# An antibody Fv against a Ruminococcus Smr/MutS family protein

## The starting interface

The design began as an antibody Fv set against a Ruminococcus Smr/MutS family protein, possibly a single domain of it. All structures and effects described here came from computational prediction, not measurement, and real binding may differ.

Target: MSSGIIEIDLKGMRTEEAKEAIDQQLSRMSGSDYRLRVFHGLDKGINIRDMIYDEYTYGQHPRIIRVEHGWNGGITELVLKDY

Starting design: VH: DVQLQESGPSLVKPSQTLSLTCSVTGDSVTRRAWSWIRKFPGNRLEYMGFVTYNGGTFYNPSLKSRISITRDTSKNQYYLDLNSVTTEDTATYYCANTPKGYWGQGTLVTVSA VL: DIVLTQSPATLSVTPGNSVSLSCRASQSIYFPLHWYQQKSHESPRLLIKYASTRMSGIPSRFSGSGSGTDFTLSINSVETEDFGMYFCQQLETLPYTFGGGTKLEIK

Predicted starting complex, target first:
């Protein structure tokens, strides 16, 4: 039984590549997966964090009900379902 | 490039409904949450609410009983209806998506007898 | 609602000097705070998003900093085109409230 949490490491990616990676990962996630945890890092990863907020927050993506801060500033969480 | 344009009457009488249209070009009303924001005389900005990619809404509690935001996906437009207006609703009304920084030019609506 | 308090209300500056504008939140908002410039008869122009990310086309003399409750917009070597109103907006918690603004004017 999967945990329902999928993790991806996008540290060092360009923003355009990171968006494609997230979209690709979302397309592979099953109905039992409820959270995508993105490791993007702090320095250059701030651009990825900002892109995640721009594209997946505020009612702008059909699969994402909200975006949350991770346990540190280099992690951002995309929530697909509440349990 | 994304453009937002407000349209509607510039003068509305008290107790009537203020109705505005936002026409969106360069993006789709089904892709984002689209907002209404107003600026009162004296430079106070108020976030009124939004409509989401699938037609869900959020309304500022200060306006909840009077506000309705709807959309027409075939025209790529979304709308503001504000019921039972008073002179205190005189403001410049903007359509917007604030995360992306998209703002219309704004339209002044005066509520006057 | 999260209250954003901008200070000072009016800031008079001689062009060429540098200034800092303050936005203080009534509770922590981490980083989704935007800064806008609005000149007379224009719509707001987004300068800085997410506290520190300068928008494309915005001069490098503008920078943003801060997190949590205390945020600053800095303008290094103010130019005459910079005079106008500046607003902050938080996007952490609905409704996405605005500060009361700072008027930047020529001294």
């Amino acid at each position: 039984m999967s945990s329902g949490i999928i993790e991806i490491d996008l540290k060092g990616m360009r923003t355009e590549e990171a968006k494609e990676a997230i979209d690709q990962q979302l397309s592979r996630m099953s109905g039992s997966d409820y959270r995508l945890r993105v490791f993007h890092g702090l320095d250059k990863g701030i651009n990825i964090r900002d892109m995640i907020y721009d594209e997946y927050t505020y009612g702008q993506h059909p699969r994402i009900i909200r975006v949350e801060h991770g346990w540190n500033g280099g992690i951002t969480e995309l929530v697909l379902k509440d349990y | 490039d994304v453009q937002l344009q407000e349209s509607g009457p510039s003068l509305v009488k008290p107790s009537q409904t203020l109705s505005l249209t936002c026409s969106v070009t360069g993006d789709s009303v089904t892709r984002r949450a689209w907002s209404w924001i107003r600026k009162f005389p004296g430079n106070r900005l108020e976030y009124m609410g939004f409509v989401t990619y699938n037609g869900g809404t959020f309304y500022n509690p200060s306006l909840k009983s009077r506000i309705s935001i709807t959309r027409d996906t075939s025209k790529n437009q979304y709308y503001l209806d504000l019921n039972s207006v008073t002179t205190e609703d005189t403001a410049t009304y903007y359509c917007a998506n604030t995360p992306k920084g998209y703002w219309g030019q704004g339209t002044l609506v005066t509520v006057s007898a | 609602d999260i209250v954003l308090t901008q200070s000072p209300a009016t800031l008079s500056v001689t062009p060429g000097n540098s200034v800092s504008l303050s936005c203080r939140a009534s509770q922590s908002i981490y980083f989704p705070l935007h800064w806008y410039q609005q000149k007379s008869h224009e719509s707001p122009r987004l300068l800085i998003k997410y506290a520190s990310t300068r928008m494309s086309g915005i001069p490098s003399r503008f920078s943003g900093s801060g997190s949590g409750t205390d945020f600053t917009l800095s303008i290094n070597s103010v130019e005459t085109e910079d005079f106008g109103m500046y607003f902050c907006q938080q996007l952490e918690t609905l409704p996405y409230t605005f500060g009361g603004g700072t008027k930047l004017e020529i001294k």

H: and L: mark the binder's heavy and light chains, and unprefixed residues belong to the target. Numbering is sequential along each chain, not by an antibody scheme.

The light chain lay along a target helix carrying Arg49, Asp50, Tyr53 and Asp54, and also reached His69 on a strand. The heavy chain met Asp54 and Glu55 and covered the following loop, from Tyr58 to Pro62. Each trial mutated the running best, initially this design, and was compared with it.

## CDR-H2 and the light chain's helix contacts

Trial 1 was H:Tyr53→Leu/L:Lys49→Arg. The tyrosine lay against Gly59, His61 and Pro62 and hydrogen-bonded to the loop's backbone, while the framework lysine formed a salt bridge with Asp54. Predicted binding dropped. The variant could not be placed reliably, so contacts offered no explanation.

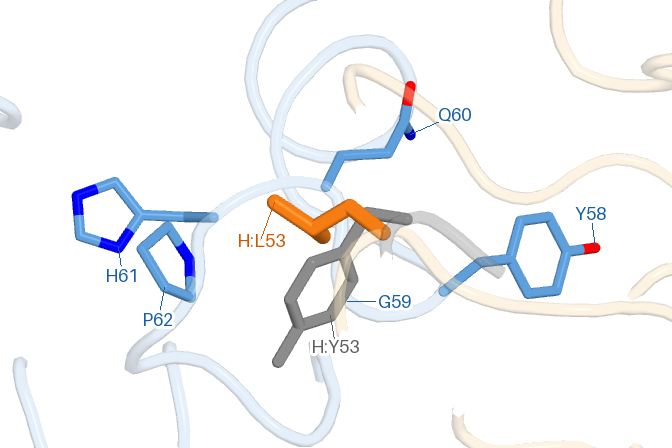
H:Tyr53→Leu beside the target loop from Tyr58 to Pro62, with the old side chain gray, the new one orange and target residues blue. The close-ups each come from a single predicted structure, whose polar contacts are dashed; the discussion ignores those that don't recur across predictions.

Trial 2, H:Tyr53→Lys/L:Thr53→Asp, changed the same tyrosine and a threonine that hydrogen-bonded to Asp50. The variant lost much of its predicted affinity, and its placement was again uncertain. An aspartate might repel Asp50, and both trials had removed a ring from the loop, but neither isolated a cause.

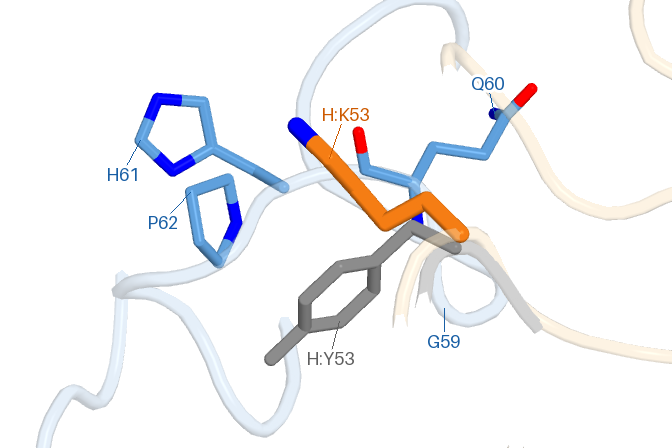
H:Tyr53→Lys, overlaid on the earlier design's pose, near Gly59, Gln60, His61 and Pro62.

## The CDRs around Tyr53, Asp54 and His69

Trial 3, L:Pro32→Val/L:Leu94→Val, altered CDR-L1 and CDR-L3 residues that had no persistent contact with the target. The result was a large predicted affinity gain, and both mutations entered the running best. L:Val32 now rested against Tyr53 and L:Glu92 against His69, while L:Val94 still made no lasting contact. Added nonpolar contact with Tyr53 plausibly helped, though the valines were not tested separately.

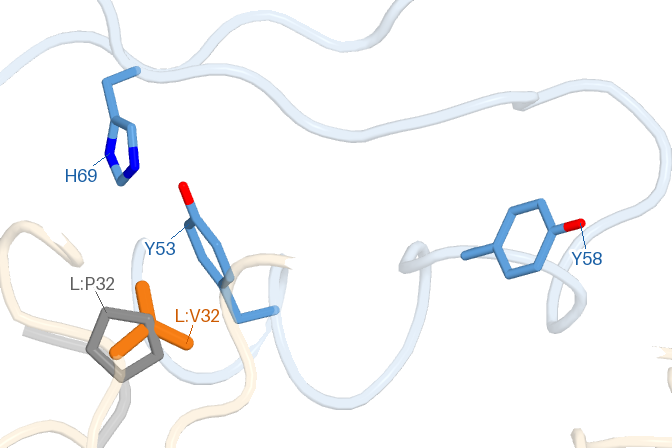
L:Pro32→Val with the target's Tyr53, Tyr58 and His69.

Trial 4 was H:Phe50→Leu/L:Tyr30→Arg, replacing rings that touched Tyr58 and His69, respectively. The expected effect was much weaker binding. Both new residues kept those contacts, and the arginine added a hydrogen bond to Tyr53, but L:Glu92 lost its hydrogen bond and packing with His69. That disruption may have outweighed the new bond.

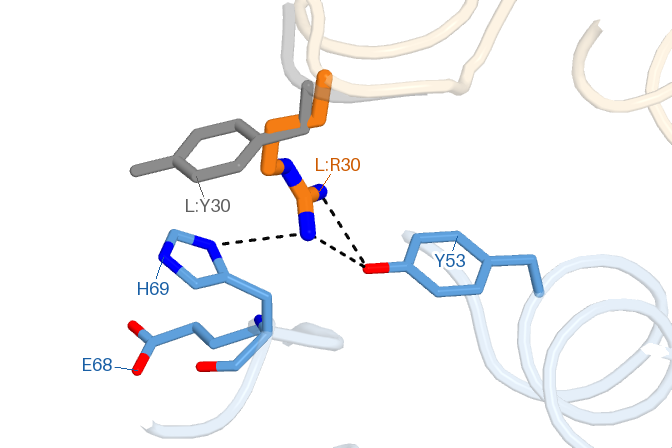
L:Tyr30→Arg among the target's Tyr53, Glu68 and His69.

Trial 5 was H:Lys100→Ile/L:Tyr30→Phe. The CDR-H3 lysine lay against Asp54 and paired with Glu55, and the tyrosine touched His69. Predicted binding rose, making this the running best. H:Ile100 still met Asp54 and L:Phe30 still met His69. H:Pro99 gained contact with Asp54 and L:Val94 with Tyr58, although the Glu55 pairing and H:Asn97's hydrogen bond to Gln60 disappeared. Closer packing apparently compensated for those polar losses.

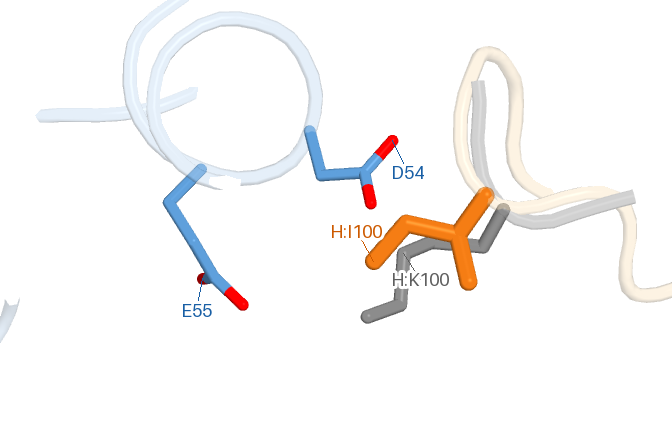
H:Lys100→Ile beside Asp54 and Glu55.

Trial 6 was H:Ile100→Leu/L:Tyr50→Arg. The isoleucine touched Asp54, while the CDR-L2 tyrosine spanned Asp50, Tyr53 and Asp54 and hydrogen-bonded to Asp54's side chain and backbone. The variant's computed affinity fell sharply. Leucine kept its contact, and arginine formed salt bridges with both aspartates, but three neighbouring contacts vanished, including L:Thr53's bond to Asp50. Matching charge seemed a poor substitute for the ring's fit.

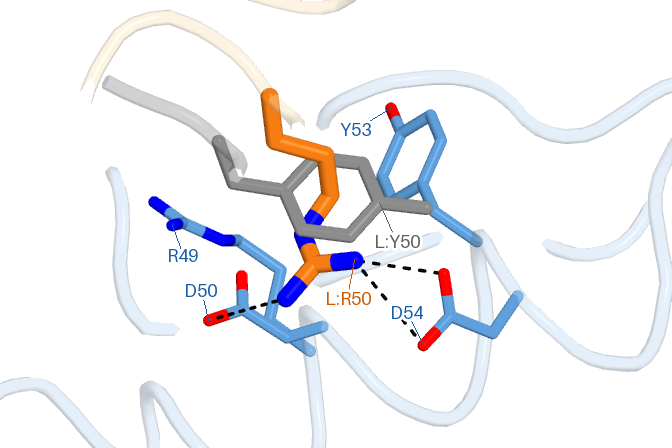
L:Tyr50→Arg along the target's Arg49, Asp50, Tyr53 and Asp54.

Trial 7 was L:Phe31→Val/L:Tyr96→Asn. The phenylalanine bridged Arg49, Tyr53 and His69, whereas the tyrosine by now only grazed Tyr58. A large predicted affinity loss followed. L:Val31 merely brushed Arg49, L:Asn96 stayed marginal, and the L:Glu92–His69 and H:Pro99–Asp54 contacts disappeared. Valine was probably too short to span helix and strand.

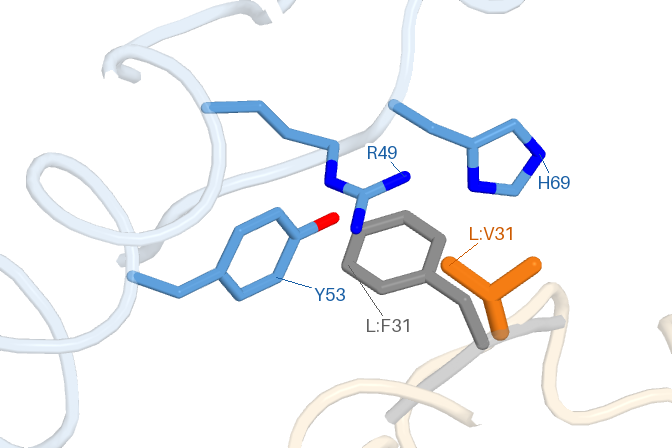
L:Phe31→Val near the target's Arg49, Tyr53 and His69.

## Hydrogen bonds along the helix and strand

Trial 8, L:Thr53→Tyr/L:Glu92→Tyr, replaced the hydrogen-bond partners of Asp50 and His69. The modelled effect was far weaker binding. Neither tyrosine settled against the target, and H:Pro99 left Asp54, although H:Asn97 regained Gln60. The rings apparently gave nothing back for the two bonds they removed.

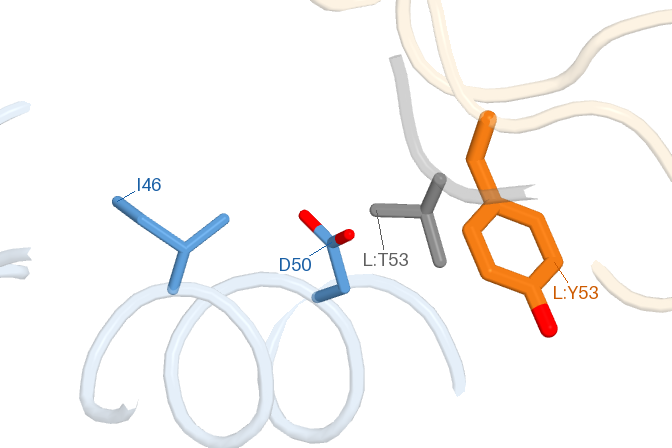
L:Thr53→Tyr with Ile46 and Asp50.

Trial 9, L:Tyr50→Leu/L:Glu92→Asp, changed the ring bonded to Asp54 and the glutamate bonded to His69. Predicted binding dropped steeply, and no dependable pose emerged. Leucine has no hydrogen-bonding side chain and aspartate has less reach than glutamate, but these remained untested explanations.

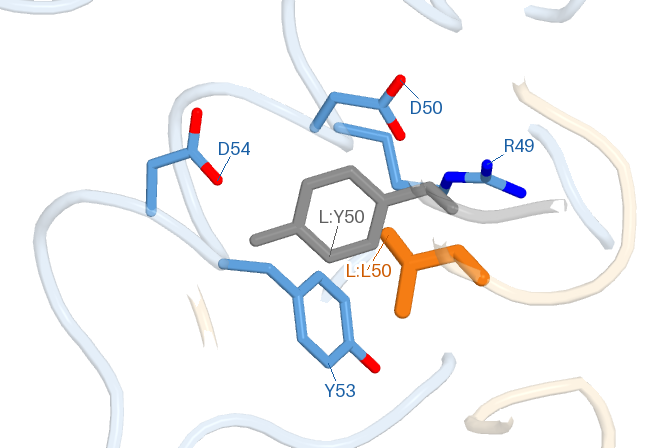
L:Tyr50→Leu beside the target's Arg49, Asp50, Tyr53 and Asp54.

Trial 10 was H:Phe50→Leu/H:Pro99→Gln, at residues touching Tyr58 and Asp54, respectively. The variant gained predicted affinity and became the running best. Both contacts survived, H:Gln99 added hydrogen bonds to Thr57 and the backbone of Tyr53, and H:Asn97 bonded to Gln60 again. The amide probably satisfied polar groups that proline could not. H:Leu50's presence here also suggested, without proving, that L:Arg30 had been the liability in trial 4.

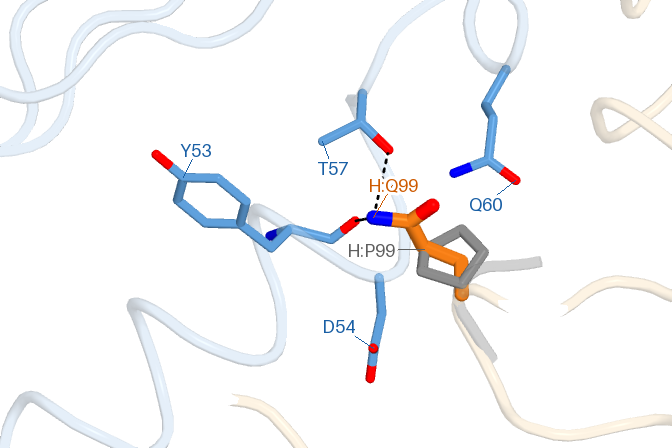
H:Pro99→Gln among the target's Tyr53, Asp54, Thr57 and Gln60.

## The His69 patch and CDR-H3

Trial 11, L:Phe30→Trp/L:Val32→Ile, enlarged the residues touching His69 and Tyr53, respectively. It gave a predicted affinity loss. Both contacts persisted, L:Ile32 also reached His69, and H:Gln99 pressed against Thr57, but L:Glu92 no longer packed against His69. Crowding was a possible cause, though the contacts explained little.

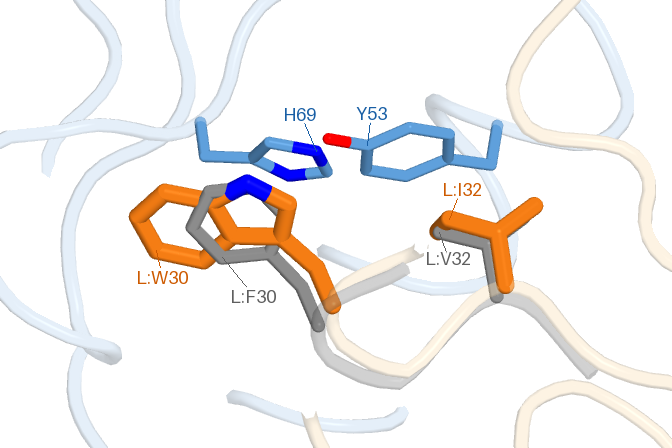
L:Phe30→Trp/L:Val32→Ile with the target's Tyr53 and His69.

Trial 12 was H:Gln99→Ser/L:Glu92→Leu, changing the glutamine bonded to Tyr53 and Thr57 and the glutamate bonded to His69. The expected effect was much weaker binding. Serine only skimmed Asp54, Thr57 and Gln60, and leucine found no stable partner. Both positions seemed to need polar groups on long side chains.

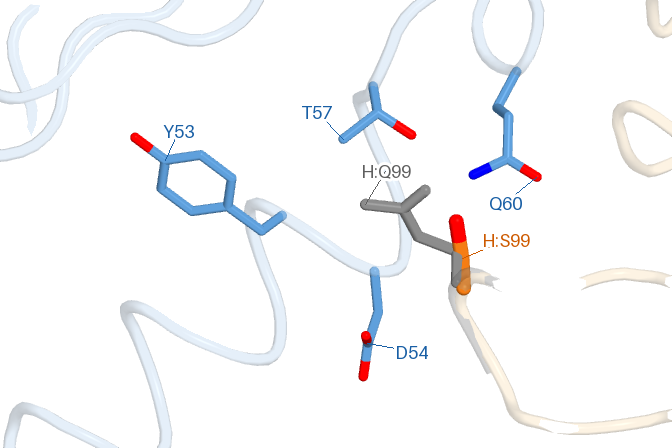
H:Gln99→Ser near the target's Tyr53, Asp54, Thr57 and Gln60.

Trial 13, L:Phe30→Gly/L:Glu92→Asn, altered two residues in contact with His69. Predicted binding declined. Glycine scarcely reached the histidine, asparagine held no contact, and L:Phe31 lost His69 too. H:Gln99 shifted its packing from Asp54 to Thr57. Uncovering His69 was the likely cost.

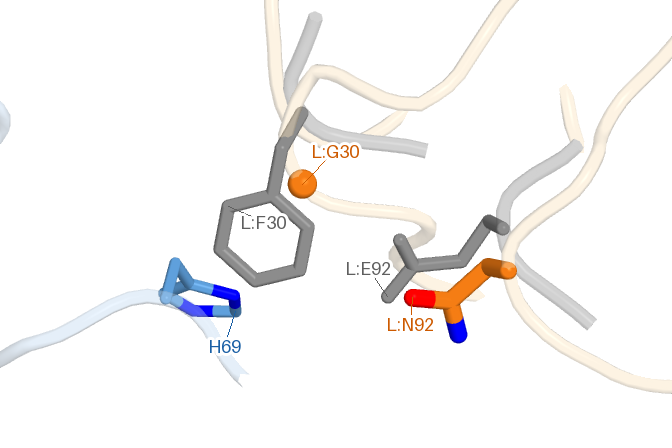
L:Phe30→Gly/L:Glu92→Asn around His69.

## The light-chain rings on the helix

Trial 14 was L:Phe31→Leu/L:Tyr50→Glu. The phenylalanine covered Arg49, Tyr53 and His69, and the tyrosine covered Asp50, Tyr53 and Asp54. The variant lost a great deal of predicted affinity and had no trustworthy pose. Removing both rings and adding negative charge near two aspartates could each have contributed.

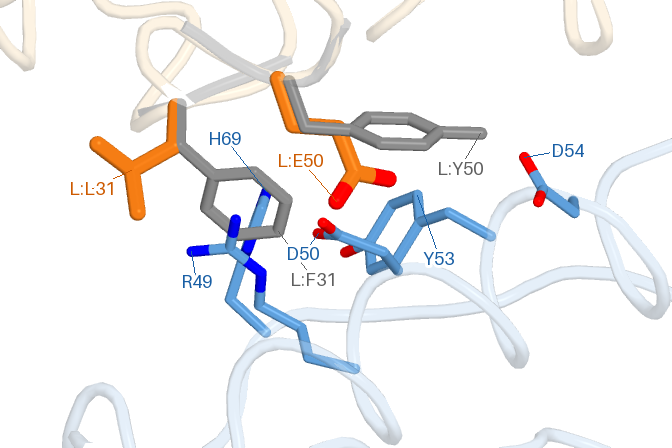
L:Phe31→Leu/L:Tyr50→Glu, overlaid on the earlier design's pose, with the target's Arg49, Asp50, Tyr53, Asp54 and His69.

Trial 15, L:Phe31→Leu/L:Tyr50→Arg, replaced the same two rings. The predicted affinity loss was large. Arginine paired with both aspartates, but leucine only grazed Arg49, L:Glu92 lost its bond to His69, and H:Gln99 lost Tyr53 and Asp54. Since acidic, basic and aliphatic replacements for L:Tyr50 had all appeared in poor variants, shape and hydrogen bonding probably mattered more than charge.

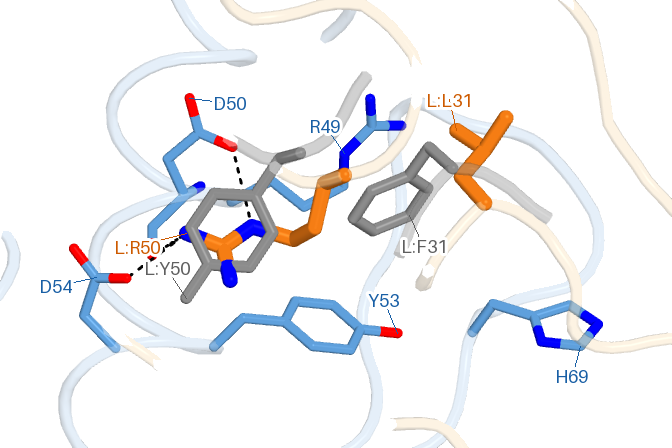
L:Phe31→Leu/L:Tyr50→Arg with the target's Arg49, Asp50, Tyr53, Asp54 and His69.

## The heavy chain at Glu55 and Gly59

Trial 16 was H:Arg32→Lys/H:Thr52→Asn. The CDR-H1 arginine formed a salt bridge with Glu55, and the threonine sat against Gly59. The modelled effect was weaker binding. Asparagine kept Gly59, but lysine missed Glu55 and only brushed Gly59 and Gln60. H:Ala33 gained a backbone hydrogen bond to Gln60, while H:Tyr53 lost Gln60 and H:Gln99 traded packing against Asp54 for Thr57. Losing the remaining salt bridge to Glu55 may have been decisive.

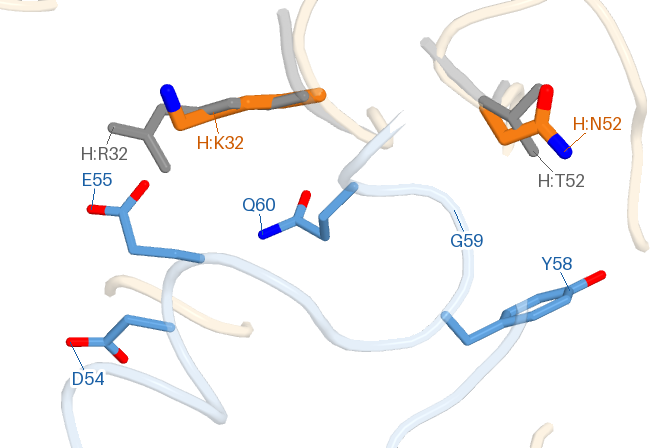
H:Arg32→Lys/H:Thr52→Asn beside Asp54, Glu55, Tyr58, Gly59 and Gln60.

## What the target wants

The best design was that of trial 10, carrying H:Phe50→Leu/H:Pro99→Gln/H:Lys100→Ile/L:Tyr30→Phe/L:Pro32→Val/L:Leu94→Val. Its interface was confidently modelled, and its predicted binding far exceeded that of the start.

Final design: VH: DVQLQESGPSLVKPSQTLSLTCSVTGDSVTRRAWSWIRKFPGNRLEYMGLVTYNGGTFYNPSLKSRISITRDTSKNQYYLDLNSVTTEDTATYYCANTQIGYWGQGTLVTVSA VL: DIVLTQSPATLSVTPGNSVSLSCRASQSIFFVLHWYQQKSHESPRLLIKYASTRMSGIPSRFSGSGSGTDFTLSINSVETEDFGMYFCQQLETVPYTFGGGTKLEIK

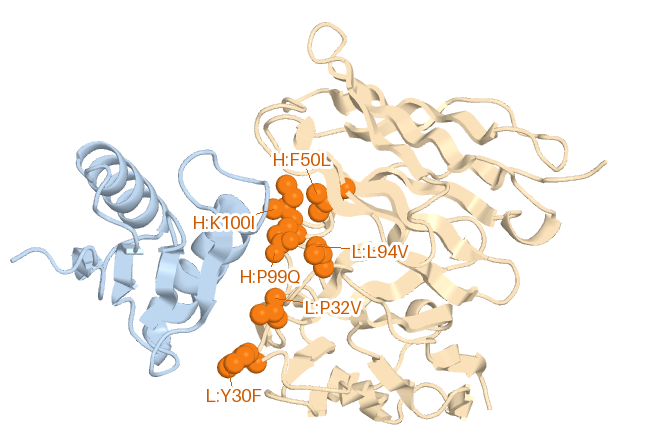
The final complex, with the target pale blue, the binder pale orange and side chains differing from the start as orange spheres.

Mutations came in pairs, so preferences at single positions remained inferences. On the helix and strand, the predictions favored aromatic coverage: L:Tyr50 bonded to Asp54, L:Phe31 spanning Arg49, Tyr53 and His69, and L:Phe30 against His69, with compact L:Val32 beside Tyr53. Along the loop, they favored keeping H:Tyr53 over Gly59 to Pro62 and accepted aliphatic H:Leu50 and L:Val94 at Tyr58.

They also favored polar side chains of the proper reach: H:Gln99 for Thr57 and the Tyr53 backbone, L:Glu92 for His69, L:Thr53 for Asp50, H:Arg32 for Glu55 and L:Lys49 for Asp54. Nonpolar H:Ile100 was accommodated beside Asp54.

The predictions argued against trading the interface rings for charged or aliphatic residues at L:30, L:31, L:50 and H:53, even where salt bridges resulted. They likewise disfavored shortening or replacing the polar partners, and either stripping or overfilling the patch around His69.